Mutating an antibody Fv against a bacterial RadC-like JAB domain-containing protein

Target sequence: MFELKFEDKVKVWKDLRTNLETHPRPFEALLHFVSKLPRSSSKTNAWDPKAKIEPWHLIEKDAFTEYEIAQLTAYTLQLTDRFCSSQIEIHISKETKKSILLYLVTVDNFIVIGYNNGITTVEELPTTVVSQKIYKMPTLN

Starting Fv: VH: QVQLVESGGGLVKPGGSLRLSCAASGFTFDDYVMTWIRQAPGQGLEWVSYIFVTGSWTYYADSVKGRFTISRDNAKNSLFLQMNSLRVEDTAVYYCARDDLDTGLDVWGQGTTVTVSS VL: DIQMTQSPSSLSASVGDRVTITCRASQSIGNYLNWYQQKPGKAPKLLIYAASNLQSGVPSRFSGSGSGTDFTLTISSLQPEDFATYYCQQVYDSPKTTFGQGTRLEIK

In silico complex, binder last:
């Protein structure tokens, strides 16, 4: 995807969203897509709500920070008919035993995407993972 | 052409260890989730373990959690199951299976037999 | 955990018969249900995915139906090579997955 010109990136992203509409395992399919994205060592100030990047500017990038992966995950779900009415949140969380930051996406306060590069539930998430900042994505009703 | 071949099964005493291997060919291995499924003699199918395409996300059936470790080497097109603290009830044919997220477990190996007996 | 219960546990039928095998989930699983065929001494083979979609290379006499908790595999005209054990599998709470206990189909 990310060796492509912008029009081709837009098409790949649209094809993903179309596939998610009827996919039997949508969160695994989404995680598979984002797991292939090039990673960036650049820093974004995820704590600044004004640093929020628009979806089309995000998809233009050639490499992604962990926060930008969470943003793309959240936008991808938001921009499907299937999940546009879901409660989608981006959590900047701290794993208190490891003193590291995590960027997690929650769906309907139940599914958690991005913990250990996998999928879990809010109930199964360790209590040592503490949300520090929450960005709530608007629902599309 | 698309093929999975298991190896490493055998006879082992309770408390022992075995390492199963699964060699993949004919497809892009690192594009697929991989699983281990087992079948005890005369019994049905039981899911054992799951490993995501990157190798970083793993999951286990409660019956094997803490004793079995799934891993993969994408550069060598290989899947592994390290089985420790084996019990008689772990006796089964062990299959590796490719998980096509769009459909299901669409390619299986022929299986390798693990017998845990005193 | 989601339990999958198959009925019947075994059945005998004649070549040409229409055969149905059922699978019931302990909770709603939408259409996240697959069917497998296993012949003696062989690995299982995927037949049906997402409750009703026929896998490539599977004969059209096989079909699947149902959603929610109740699912059916149908063989419209039984052939001698259909002697096998059939399993359903839920994939609703992946990576956890559960197979039914199996239905053994014998040809009279």
């Amino acid at each position: 995807m990310f060796e492509l010109k912008f029009e081709d990136k837009v098409k790949v992203w649209k094809d993903l969203r179309t596939n998610l509409e009827t996919h039997p395992r949508p969160f695994e399919a989404l995680l598979h897509f984002v797991s292939k994205l090039p990673r960036s060592s650049s820093k974004t100030n995820a704590w600044d709500p004004k640093a929020k990047i628009e979806p089309w500017h995000l998809i233009e990038k050639d490499a992604f920070t962990e926060y930008e992966i969470a943003q793309l995950t959240a936008y991808t779900l938001q921009l499907t008919d299937r999940f546009c009415s879901s409660q989608i949140e981006i959590h900047i969380s701290k794993e208190t035993k490891k003193s590291i930051l995590l960027y997690l996406v929650t769906v309907d306060n139940f599914i958690v995407i991005g913990y250990n590069n996998g999928i879990t539930t809010v109930e199964e998430l360790p209590t040592t993972v503490v949300s520090q900042k929450i960005y709530k994505m608007p629902t599309l009703n | 052409q698309v093929q999975l071949v298991e190896s490493g099964g055998g006879l082992v005493k309770p408390g022992g260890s075995l390492r199963l291997s699964c060699a993949a060919s004919g497809f892009t291995f690192d594009d697929y989730v991989m699983t281990w499924i087992r079948q005890a003699p005369g019994q049905g199918l039981e899911w054992v373990s799951y490993i995501f395409v990157t190798g970083s996300w793993t999951y286990y059936a409660d019956s094997v959690k803490g004793r079995f470790t799934i891993s993969r080497d994408n550069a060598k097109n290989s899947l592994f199951l390290q089985m420790n603290s084996l019990r008689v009830e772990d006796t089964a044919v062990y299959y590796c299976a490719r998980d096509d997220l769009d459909t299901g477990l669409d390619v299986w190996g022929q299986g390798t037999t693990v017998t845990v007996s005193s | 955990d989601i339990q999958m219960t198959q009925s019947p546990s075994s059945l005998s039928a004649s070549v040409g018969d229409r055969v149905t095998i059922t699978c019931r989930a302990s909770q709603s699983i939408g259409n996240y249900l697959n069917w497998y065929q296993q012949k003696p001494g062989k690995a299982p083979k995927l037949l049906i995915y997402a409750a009703s979609n026929l896998q490539s290379g599977v004969p059209s006499r096989f079909s699947g139906s149902g959603s929610g908790t109740d699912f059916t595999l149908t063989i419209s005209s039984l052939q001698p090579e259909d002697f096998a054990t059939y399993y359903c599998q839920q994939v609703y709470d992946s990576p956890k997955t559960t197979f039914g206990q199996g239905t053994r189909l014998e040809i009279k």

The site is a largely helical patch of the target, formed by E28, A29, L31, H32, S35 and K36, with loop residues H23, P24 and R25 beside it. R82 and the stretch from N116 to I119 also contribute. Residues are numbered sequentially along each chain; antibody residues are marked heavy-chain or light-chain. All structures and binding effects here come from computation, not from experiment.

In the starting model, heavy-chain D31 and D99 form salt bridges with target K36 and R25, and heavy-chain W57 lies against target E28, L31, G118 and I119. Each mutant is built on and compared with the reference, the best design so far, which is initially the starting Fv.

Mutant 1. Light-chain S94R, in CDR-L3, is expected to be a much weaker binder. The serine hydrogen-bonds to target R25 and E28, whereas the mutant cannot be placed reliably on the target. Arginine could in principle pair with E28, but it is much longer and brings positive charge next to R25, so crowding or repulsion may be responsible.

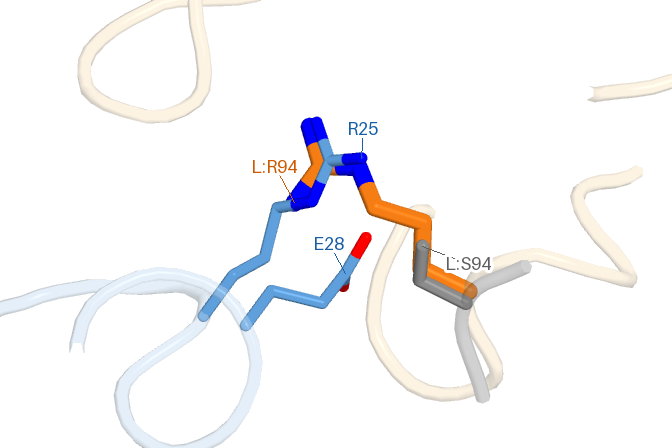
Light-chain S94R overlaid on the reference pose near target R25 and E28, with the old side chain gray, the new one orange and target residues blue. The close-ups each come from a single predicted structure, whose polar contacts are dashed; the text goes by what most predictions agree on, which may be fewer bonds.

Mutant 2. With heavy-chain F52L, in CDR-H2, predicted binding is sharply reduced. The phenylalanine rests against target L31 and H32, and with leucine the model finds no dependable binding arrangement. Leucine is still hydrophobic, which suggests that the size or flat face of the ring matters on this helix.

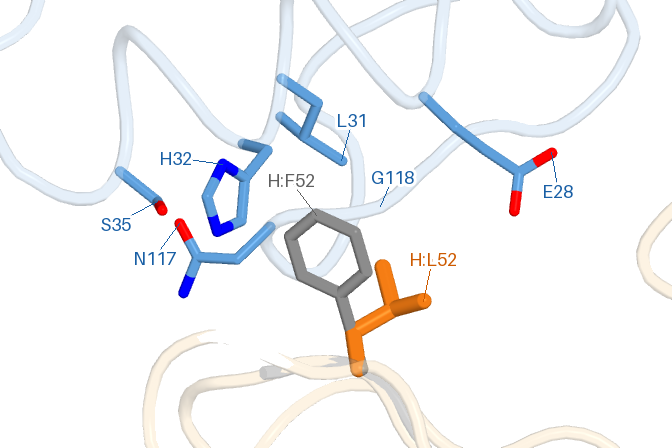
Heavy-chain F52L overlaid on the reference pose, with target E28, L31, H32, S35, N117 and G118.

Mutant 3. Heavy-chain Y50A, in CDR-H2, is a far poorer predicted binder. The tyrosine hydrogen-bonds to target E28; the alanine mutant has no trustworthy placement. Hydroxyl and ring disappear together, so the cause could be the lost bond, the space left behind, or both.

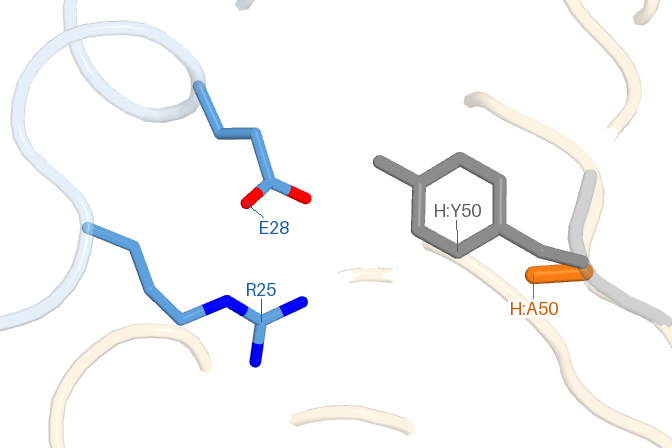
Heavy-chain Y50A overlaid on the reference pose, with target R25 and E28.

Mutant 4. Light-chain G30S, in CDR-L1, leaves predicted binding about unchanged. Neither residue makes a consistent contact with the target. Elsewhere, heavy-chain S56 gains a hydrogen bond to the target N116 backbone and heavy-chain L101 meets target H32, without evident benefit. The mutation is not kept.

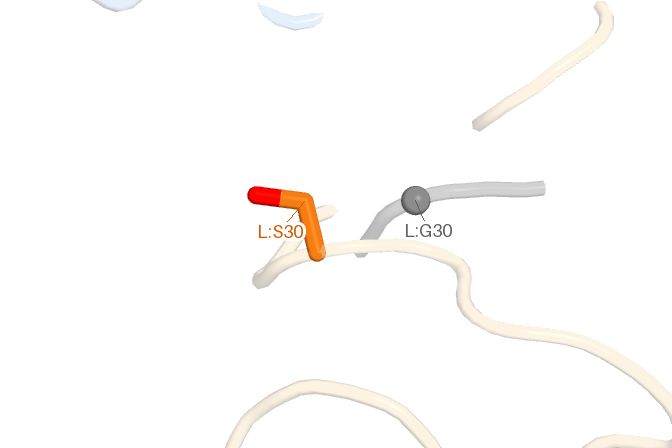
Light-chain G30S, with no target residue near enough to draw.

Mutant 5. For heavy-chain V53H, in CDR-H2, the modelled interface is about as good as before. Histidine retains valine's contact with target H32 and adds a hydrogen bond to S35, while heavy-chain L101 again reaches H32. The new bond may only repay the cost of taking a polar group out of water. The reference keeps valine.

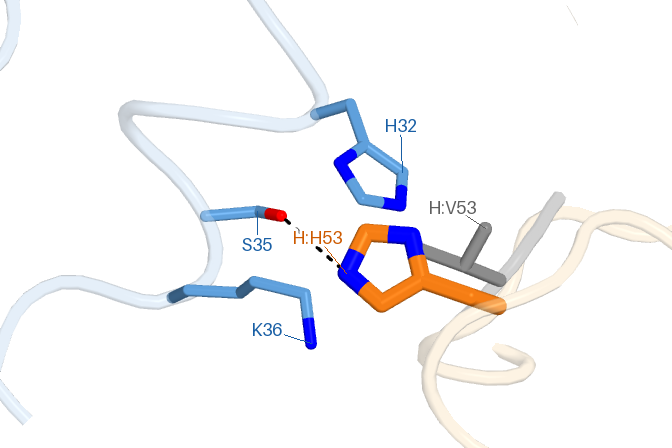
Heavy-chain V53H with target H32, S35 and K36.

Mutant 6. Heavy-chain S56M, in CDR-H2, is much less likely to bind, by the model. The serine only grazes target N116 and N117, yet the methionine mutant yields no reliable complex. A long nonpolar side chain probably fits badly beside these two polar asparagines.

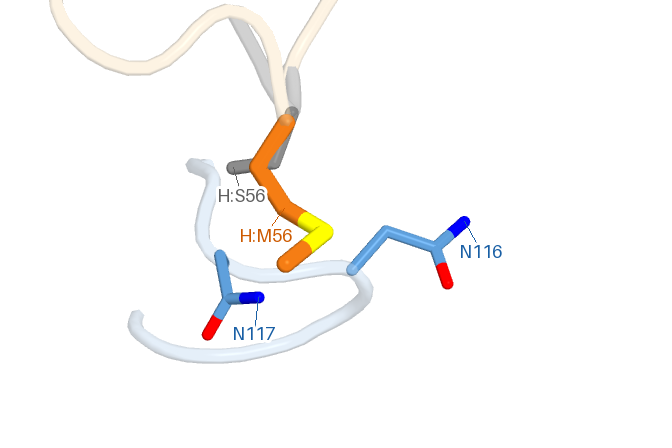
Heavy-chain S56M overlaid on the reference pose, with target N116 and N117.

Mutant 7. Light-chain Y92K, in CDR-L3, is a better predicted binder and becomes the reference. Neither tyrosine nor lysine holds a contact with the target. Heavy-chain S56 gains a hydrogen bond to target N117 and heavy-chain L101 meets H32, but similar changes brought nothing in mutant 4. The contacts do not explain the gain, which may be an indirect effect of charge or loop shape.

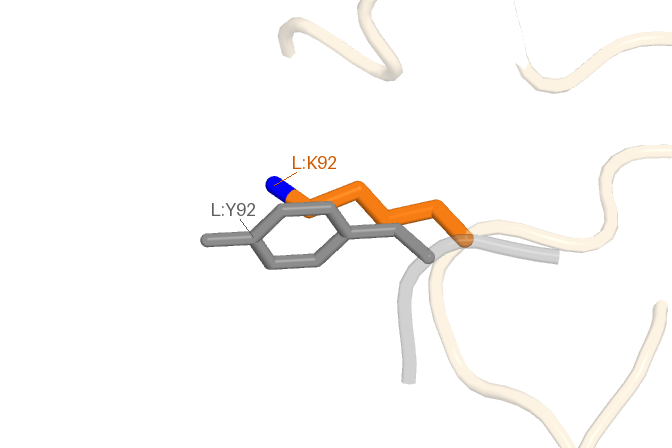
Light-chain Y92K, with no target residue near enough to draw.

Mutant 8. With heavy-chain V53I, the modelled interface improves. Valine touches only target H32, while isoleucine, one carbon larger, extends along the helix to S35 and K36 as well. Broader nonpolar coverage, without the polar cost suspected for histidine, is a plausible reason. The new reference carries this mutation together with light-chain Y92K.

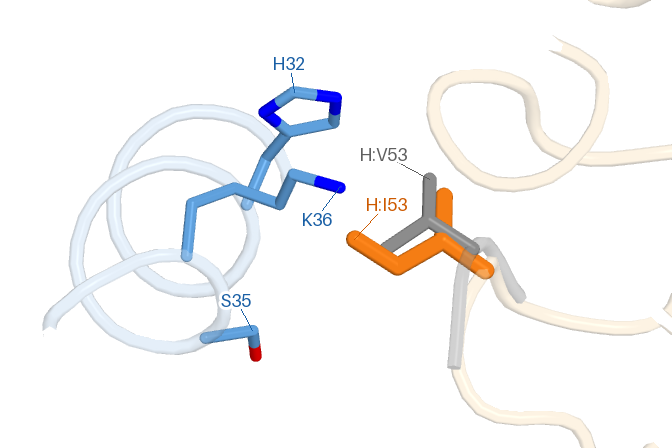
Heavy-chain V53I with target H32, S35 and K36.

Mutant 9. Predicted binding is greatly reduced by heavy-chain L101F, in CDR-H3. Leucine lies against target E28 and H32, and a backbone hydrogen bond links this position to H23. Phenylalanine keeps all of these and reaches R25, while heavy-chain Y50 now also presses against E28. The added contacts do not account for the loss; the rigid ring may be too bulky for this spot. Leucine stays.

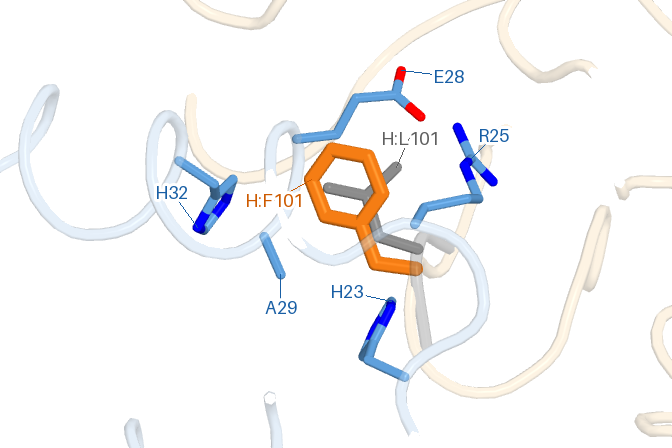
Heavy-chain L101F with target H23, R25, E28, A29 and H32.

Mutant 10. Heavy-chain F52V is expected to be a far weaker binder. The ring that covers target L31 and H32 is gone, and the model cannot settle on a placement. Valine is smaller still than leucine and presumably leaves this surface poorly covered.

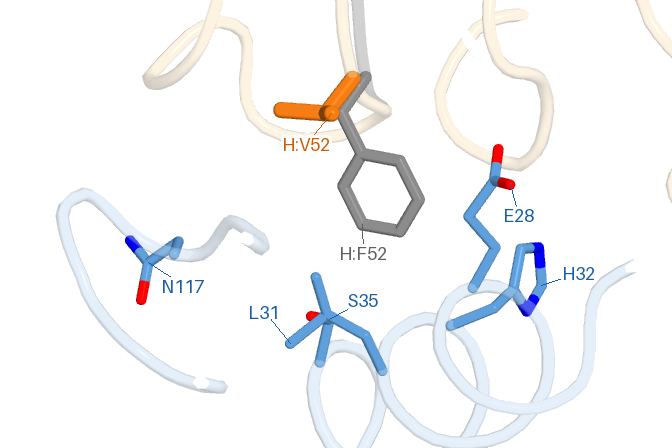
Heavy-chain F52V overlaid on the reference pose, with target E28, L31, H32, S35 and N117.

Mutant 11. The modelled interface deteriorates severely with heavy-chain S56V. In the current reference, the serine hydrogen-bonds to the backbone of target N116; the valine mutant gives no credible complex. Like methionine, valine is bulkier and lacks a hydroxyl, so this position appears to need something small and polar.

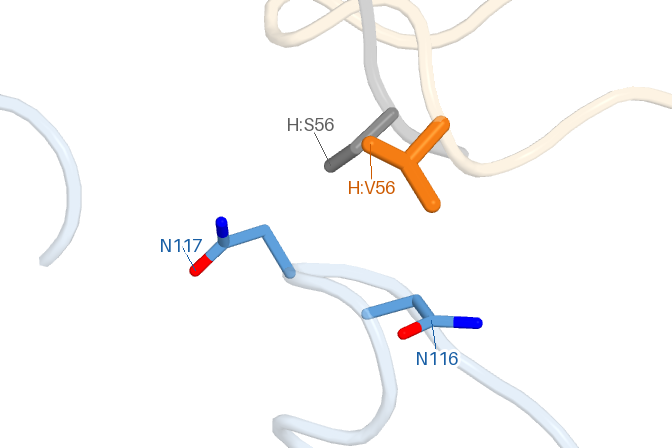
Heavy-chain S56V with target N116 and N117.

Mutant 12. Heavy-chain F52L, now alongside heavy-chain V53I and light-chain Y92K, is a much poorer predicted binder. As in mutant 2, removing the ring from target L31 and H32 leaves the docking uncertain. The larger neighbor at heavy-chain position 53 does not seem to compensate.

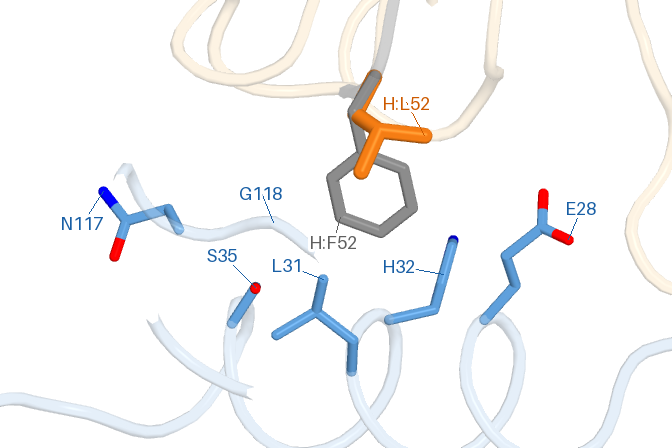
Heavy-chain F52L overlaid on the current reference pose, with target E28, L31, H32, S35, N117 and G118.

Mutant 13. By the model, light-chain S94P is far less likely to bind. The serine hydrogen-bonds to target R25 and E28 and also sits against R25, whereas the proline mutant has no well-defined placement. Proline cannot donate a hydrogen bond and may reshape the loop. Since arginine fares as badly, both small size and hydrogen bonding probably matter.

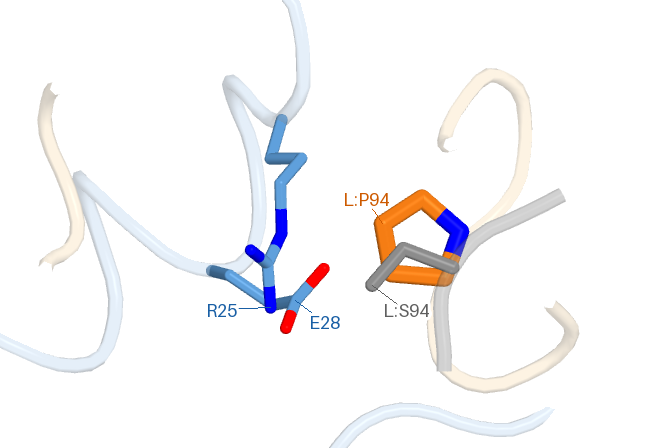
Light-chain S94P overlaid on the reference pose, with target R25 and E28.

Mutant 14. Predicted binding is essentially unchanged by heavy-chain L101I. Isoleucine keeps leucine's contacts with target E28 and H32 and adds R25 and A29, but the backbone hydrogen bond to H23 is lost, and these changes may cancel. Because isoleucine touches R25 without penalty, bulk or shape is the likelier problem with phenylalanine. The reference keeps leucine.

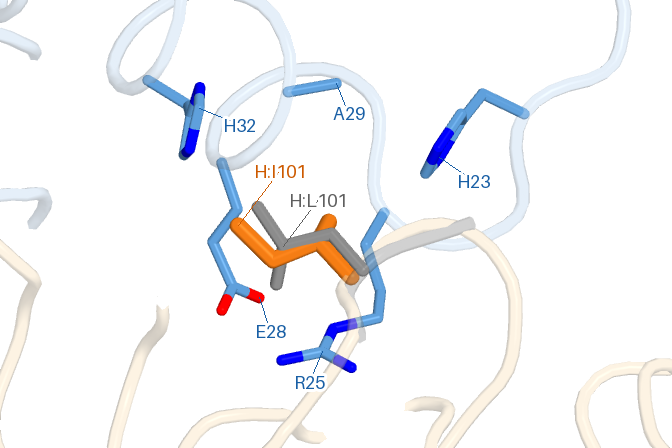
Heavy-chain L101I with target H23, R25, E28, A29 and H32.

The best design overall is mutant 8, carrying heavy-chain V53I and light-chain Y92K. It is expected to be a much stronger binder than the starting Fv, and its interface is modelled with confidence.

Final Fv: VH: QVQLVESGGGLVKPGGSLRLSCAASGFTFDDYVMTWIRQAPGQGLEWVSYIFITGSWTYYADSVKGRFTISRDNAKNSLFLQMNSLRVEDTAVYYCARDDLDTGLDVWGQGTTVTVSS VL: DIQMTQSPSSLSASVGDRVTITCRASQSIGNYLNWYQQKPGKAPKLLIYAASNLQSGVPSRFSGSGSGTDFTLTISSLQPEDFATYYCQQVKDSPKTTFGQGTRLEIK

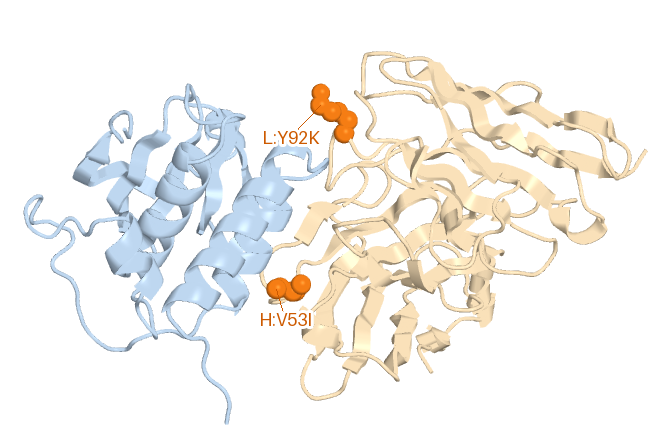
The whole final complex, with the target pale blue, the binder pale orange and the side chains that differ from the start as orange spheres.

Against this target, the predictions favor close nonpolar coverage of the helix around H32: an aromatic ring at heavy-chain 52, isoleucine at heavy-chain 53, and a leucine-sized aliphatic side chain at heavy-chain 101. They favor hydroxyl-bearing partners for the polar residues nearby, with heavy-chain Y50 at target E28, light-chain S94 at R25 and E28, and heavy-chain S56 at the N116 backbone. Lysine is preferred to tyrosine at light-chain 92, for unclear reasons.

Several other residues support the modelled interface but are untested by mutation. Heavy-chain D30 and D31 pair with target K36, D99 pairs with R25, D102 hydrogen-bonds to H23, and W57 covers E28, L31, G118 and I119. Light-chain Y32 meets target P24 and R82.

The predictions argue against shrinking heavy-chain Y50 or F52, placing larger nonpolar residues at heavy-chain 56, using phenylalanine at heavy-chain 101, or putting arginine or proline at light-chain 94. Extra contacts alone do not ensure better predicted binding; the side chain's size and shape also appear to need to match the space available.